# Designing a minibinder for an MpsC domain protein

The target is a Na+-translocating membrane potential-generating system MpsC domain-containing protein from Cyanobacteriota.

Target sequence: MEIPKPTKGQLERNLSQRIQGLYRSYLESQPAEVACQIFDNKIAIVLDNFMTRPVQLLAEQGKRELAQQVRFNLNKALEPQLKALIEEVVGVPVIDWLSDAKLESGHIGTIAILAATPELGQEASTTAVKSEKAIADGDE

Starting binder: NKEKLKELEKELERIYDKYEKENPDSKVHRESVFDALIDFIIKNGYEDISDDDMAKIIVKYIEKFIKKLQ

A model of the two together, with the target as the first chain:
Amino acid sequence: MEIPKPTKGQLERNLSQRIQGLYRSYLESQPAEVACQIFDNKIAIVLDNFMTRPVQLLAEQGKRELAQQVRFNLNKALEPQLKALIEEVVGVPVIDWLSDAKLESGHIGTIAILAATPELGQEASTTAVKSEKAIADGDE
Amino acid sequence: NKEKLKELEKELERIYDKYEKENPDSKVHRESVFDALIDFIIKNGYEDISDDDMAKIIVKYIEKFIKKLQ
């Protein structure tokens, strides 16, 4: 029996939830929003309003350059766990990782490049499901 | 300055070890550890250390915390 493949949207939501959980679990801090979009063999990940406690304290003390450096290095330190999480969710290896952070906006942007396009189920089109149900019942 | 870097690392290790020893379940005290590390750095004037070197040291101790959770 083959397990149903997730839709693009289901993978994206799962990734977003898991990424927030990763940051919450390890840093007591989570982004206000995690946006994940899968396109071809790539994933765009944008974290919004992400400031860990150390980064926030440094920024509050006027150490903006250091705060940005800490944010960058912290994100780099979490890369292996984030890559492993992505590989678990999408079922294909991550082969490249492009990331940068902006202190003033609070954004971290990442492009993960995958070894292959994730296998996606057909959109859970209500048309296909509704058609089968309508025919079977004869309510039509 | 390599000597100041070693000195800083020694002091941050002491602070981290103290907090870890006093709070083996760090859920409640994670913010306190980060606050103590950053407060020490700001108050002790390590301005001769580059931001790149300083950030790497700060993240080293954050990473120790992350690894403890695994």

All structures here are modeled, so every effect on binding is a prediction rather than a measurement.

## Step 1: E31D

E31, in the binder's second helix, lies near the like-charged E28 of the target. Shortening it to aspartate is predicted to be harmless. D31 only grazes target R53, and binder A55 loses contact with target V70. Any relief from repulsion seems too small to matter, and the starting design remains the reference.

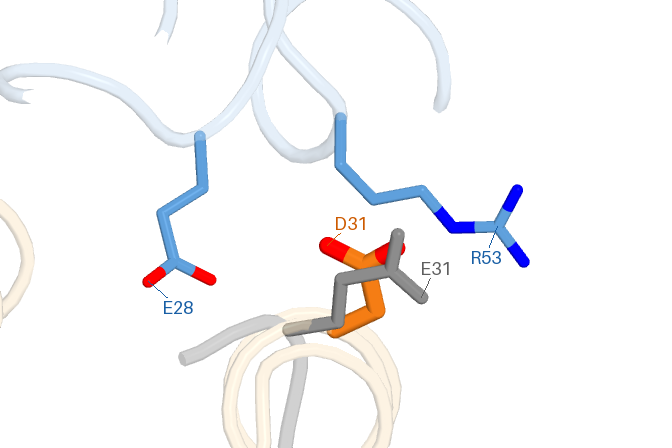
E31D near target E28 and R53, with the old side chain in gray, the new one in orange and target residues in blue. Throughout, dashed lines are the polar contacts of just the one model drawn; the text follows the consensus of the predictions, so the two can differ.

## Step 2: K56R

K56, in the binder's third helix, brushes target N73. The arginine variant is a poorer predicted binder and is dropped. R56 keeps the positive charge but finds no lasting partner on the target. Losing so faint a contact hardly explains the result.

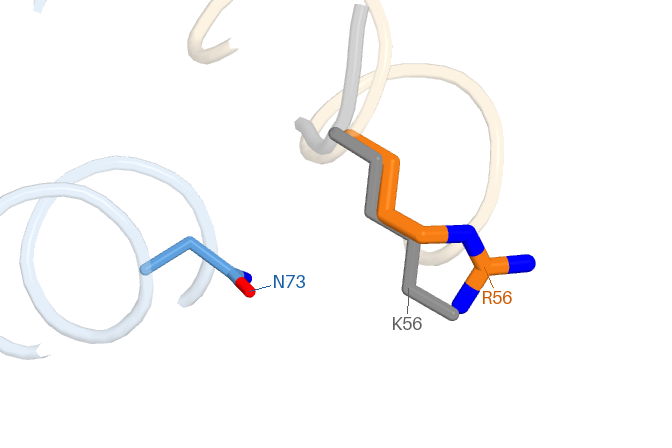
K56R beside target N73.

## Step 3: I62Y

Binder I62, in the third helix, rests against target P54 and L74. Tyrosine here makes a better predicted binder, which becomes the reference.

Y62 keeps those contacts, reaches target L27 and hydrogen-bonds to its backbone. A ring that covers hydrophobic surface while presenting a polar tip likely suits this spot. The gain comes even though binder R30 loses its hydrogen bond to the target's S25 backbone, and binder I38 and E63 ease away from target P54 and A77, respectively.

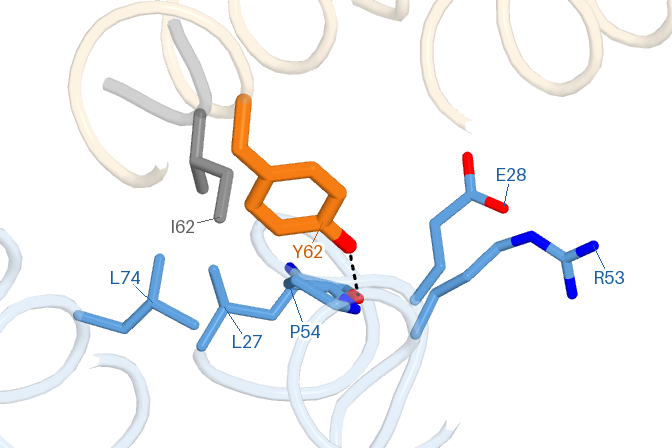
I62Y among target L27, E28, R53, P54 and L74.

## Step 4: D35W

D35, in the binder's second helix, forms a salt bridge with target R53 and touches target L57. Tryptophan is predicted to be very harmful and is not kept. W35 lies against the same residues but cannot pair with the arginine's charge, which probably accounts for much of the loss.

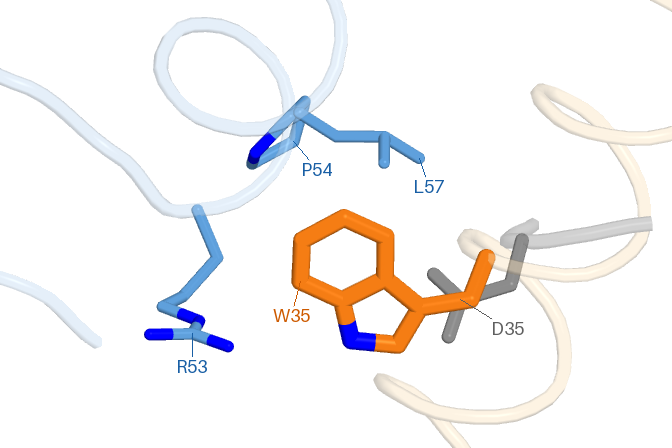
D35W with target R53, P54 and L57.

## Step 5: V59Q

From the third helix, binder V59 contacts target V70, N73 and L74. With glutamine, the design is a poorer predicted binder, so valine stays. Q59 hydrogen-bonds to N73 but leaves V70 and L74. The polar bond apparently does not repay the lost hydrophobic packing.

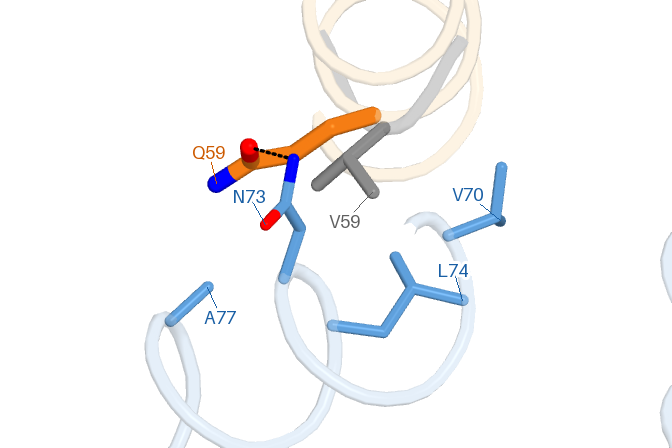
V59Q facing target V70, N73, L74 and A77.

## Step 6: E20V

E20 sits in the binder's first helix and has no sustained contact with the target. The edit is predicted to be harmful and is discarded. V20 makes no such contact either, so the interface offers no explanation. Valine's low helix propensity could affect the binder's own fold.

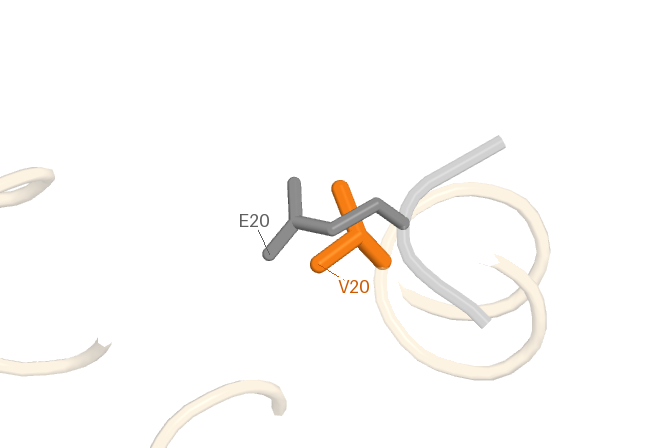
E20V, with no target residue close enough to show.

## Step 7: D51N

D51, in the binder's third helix, leans on target L66 and sits close to the negative charge of target E65. Asparagine is predicted to be harmless, and the reference is unchanged. N51 keeps the L66 contact without the charge, suggesting that the repulsion costs little.

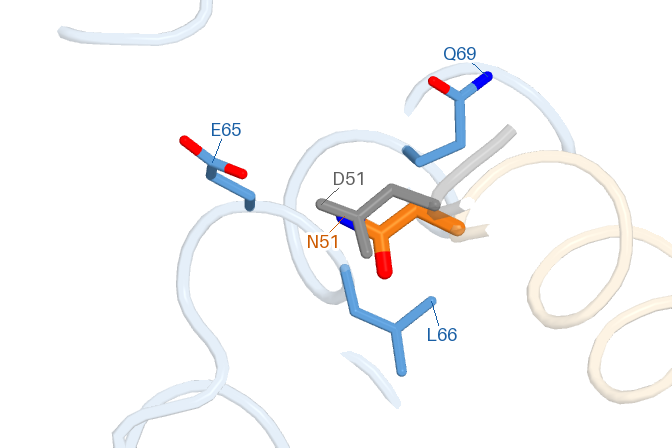
D51N near target E65, L66 and Q69.

## Step 8: I66P

Late in the third helix, binder I66 nestles against target Y26 and L27. The proline variant is a poorer predicted binder and is set aside. P66 has no stable target contact, although binder R30 gains a hydrogen bond to the Y26 backbone. Lost packing is a likely cause, and proline may also distort the helix.

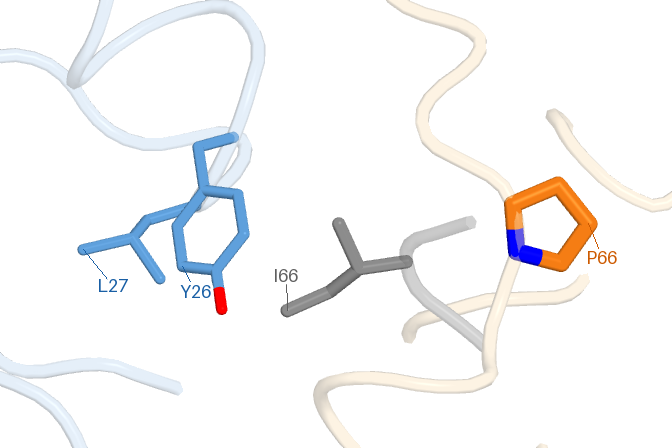
I66P beside target Y26 and L27.

## Step 9: D35V

This edit replaces the binder aspartate that pairs with target R53 and touches L57. Valine is predicted to be harmful, so D35 stays. Like tryptophan, V35 contacts both target residues without a salt bridge. Losses with both a small and a large nonpolar side chain point to the charge as the useful feature.

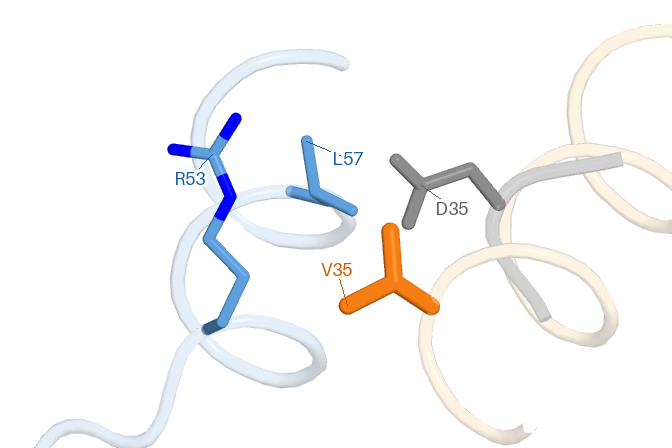
D35V with target R53 and L57.

## Step 10: A55Y

A55, in the binder's third helix, fits against target Q69 and V70. Tyrosine gives a far poorer predicted binder and is rejected. The complex can no longer be modeled with confidence, so the new contacts are unknown. The helices probably approach too closely here to admit a ring.

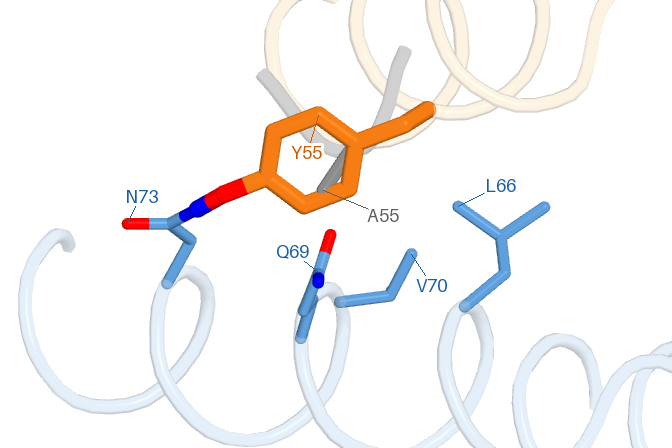
A55Y by target L66, Q69, V70 and N73.

## Step 11: E63L

In the reference, E63 of the binder's third helix only skims target A77. Leucine is predicted to be helpful and joins I62Y in the new reference.

L63 settles against target L74, plausibly a better match for this nonpolar surface than a carboxylate. Nearby contacts shift too: binder K68 takes over from I66 against target Y26, and binder Y62 loses its packing on target L27. The benefit may partly reflect this rearrangement.

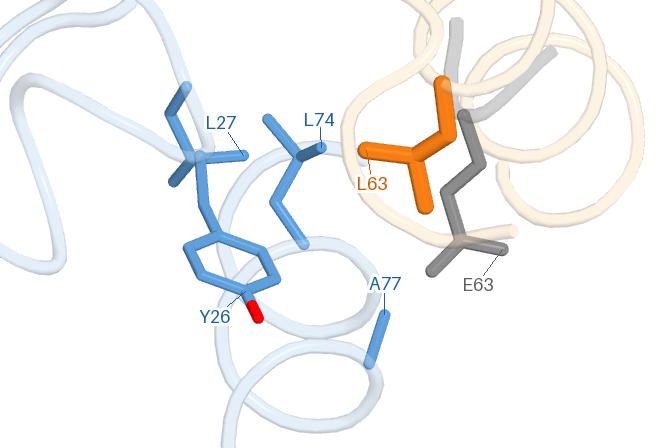
E63L with target Y26, L27, L74 and A77.

## Step 12: I58N

Binder I58, midway along the third helix, touches target L66 and V70. Asparagine is predicted to be severely harmful, and isoleucine is retained. No reliable binding pose emerges. A polar amide would presumably be hard to bury against these hydrophobic residues.

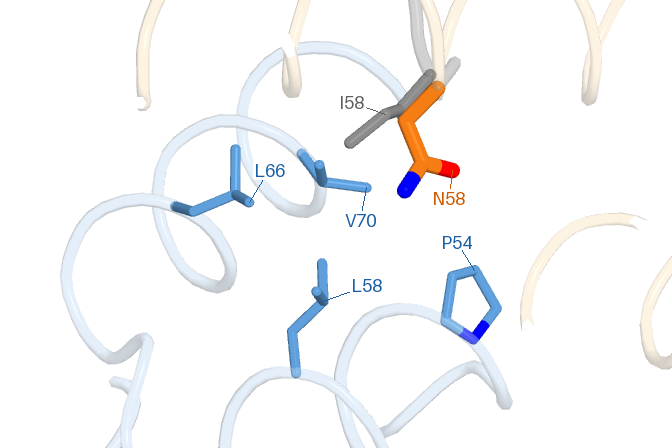
I58N amid target P54, L58, L66 and V70.

## Step 13: E31D

In the current reference, binder E31 rests on target R53 and remains near target E28. This time aspartate yields a better predicted binder and is carried forward with I62Y+E63L.

D31 forms a salt bridge with R53, though E28 is still close. In step 1 it barely reached the arginine, so the intervening edits may have shifted the binder enough for the shorter acid to pair well.

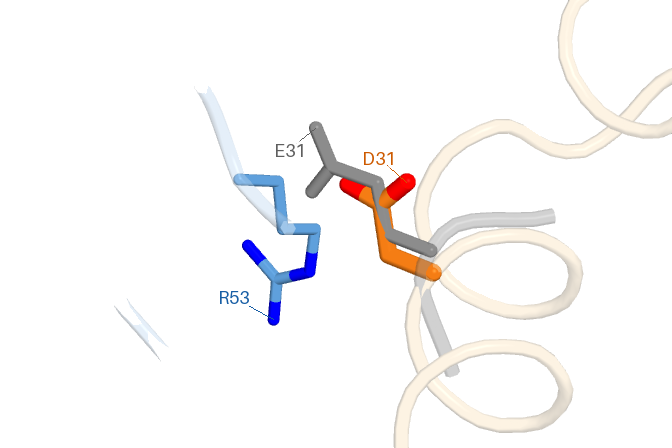
E31D beside target R53.

## Step 14: V59Q

Binder V59 still contacts target V70, N73 and L74. In this background, glutamine is predicted to be harmless, but it brings no clear gain and valine stays.

Q59 leaves V70 yet, unlike in step 5, holds on to L74 as well as N73. Binder F34, I58 and Y62 also pick up contacts with target R53, L58 and T52, respectively. Together these may offset the loss.

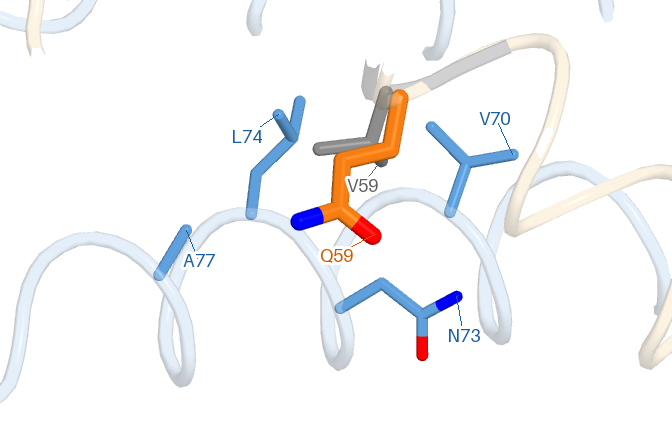
V59Q against target V70, N73, L74 and A77.

## Step 15: R30T

R30, in the binder's second helix, makes a salt bridge with target E28. The threonine variant is a poorer predicted binder and is not adopted.

T30 offers E28 only a hydrogen bond. The bridge from binder D31 to target R53 also disappears, as does the packing of binder K68 on target Y26. Binder I38 and Y62 gain contacts with target L58 and T52, but these seem not to replace the charge pairs.

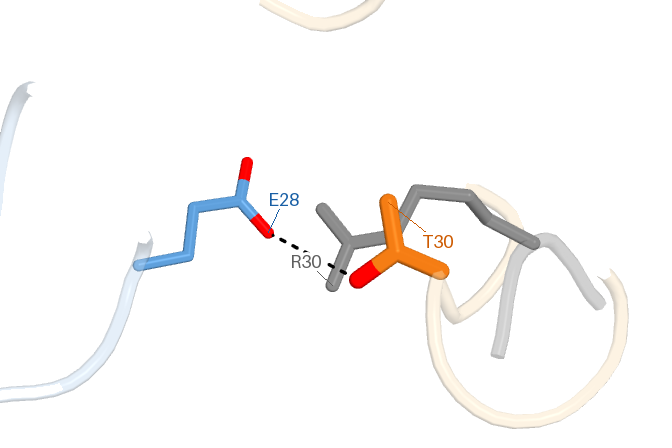
R30T near target E28, with the old binder overlaid on the new pose.

## Step 16: K68A

K68, in the binder's terminal loop, lies against target Y26, hydrogen-bonds to it through its own backbone and also bonds to the target's S25 backbone. Alanine is predicted to be harmless, leaving the reference as it is. A68 still touches Y26 without those hydrogen bonds, suggesting that they add little.

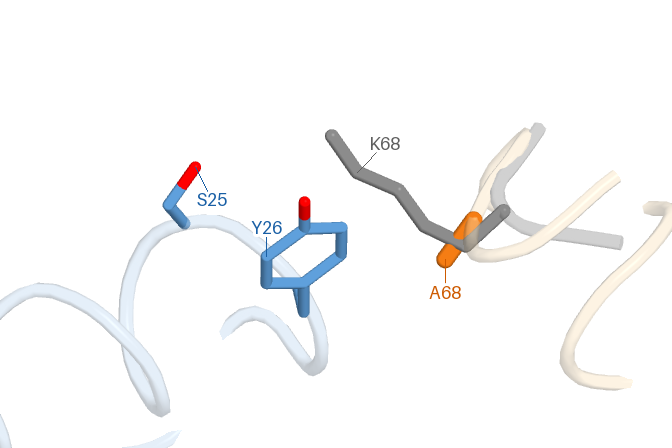
K68A next to target S25 and Y26.

## The resulting design

The best design is E31D+I62Y+E63L. It is a far better predicted binder than the start, and its interface is modeled with confidence.

Final sequence: NKEKLKELEKELERIYDKYEKENPDSKVHRDSVFDALIDFIIKNGYEDISDDDMAKIIVKYYLKFIKKLQ

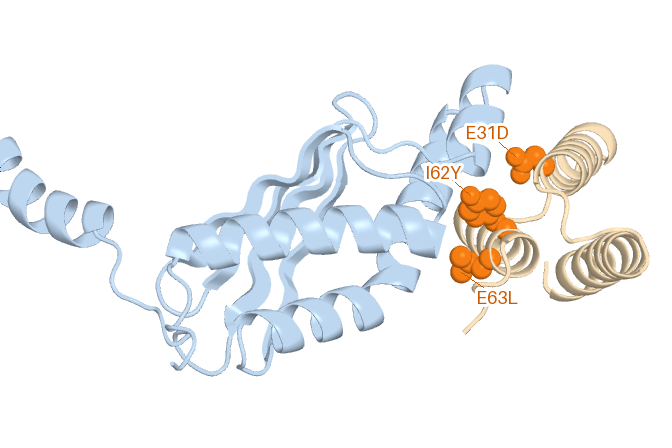
The final complex, with the target in pale blue, the binder in pale orange and the changed side chains as orange spheres.

## What the target wants

The predictions favor close hydrophobic packing from the binder's third helix: a small residue at 55, and nonpolar I58 against target L66 and V70. Valine suits 59, where glutamine is at best tolerated. Y62 covers target P54 and L74 while bonding to the L27 backbone, and binder I66 packs on that same target loop region. Leucine is preferred to glutamate at 63, although its L74 contact is not evident in the final model.

On the second helix, the models favor complementary charges: binder R30 for target E28, and binder D31 and D35 for target R53. The advantage of D31 appears only after the edits at 62 and 63. Binder F34, I38 and I42 cover the target stretch from P54 to K63, but are not varied here.

Binder positions 51 and 68 tolerate the neutral replacements tried. The predictions argue against bulk at 55, a polar residue at 58, proline at 66 and removing the charge at 30 or 35. They also disfavor E20V and K56R, so a position with little target contact is not necessarily free to change.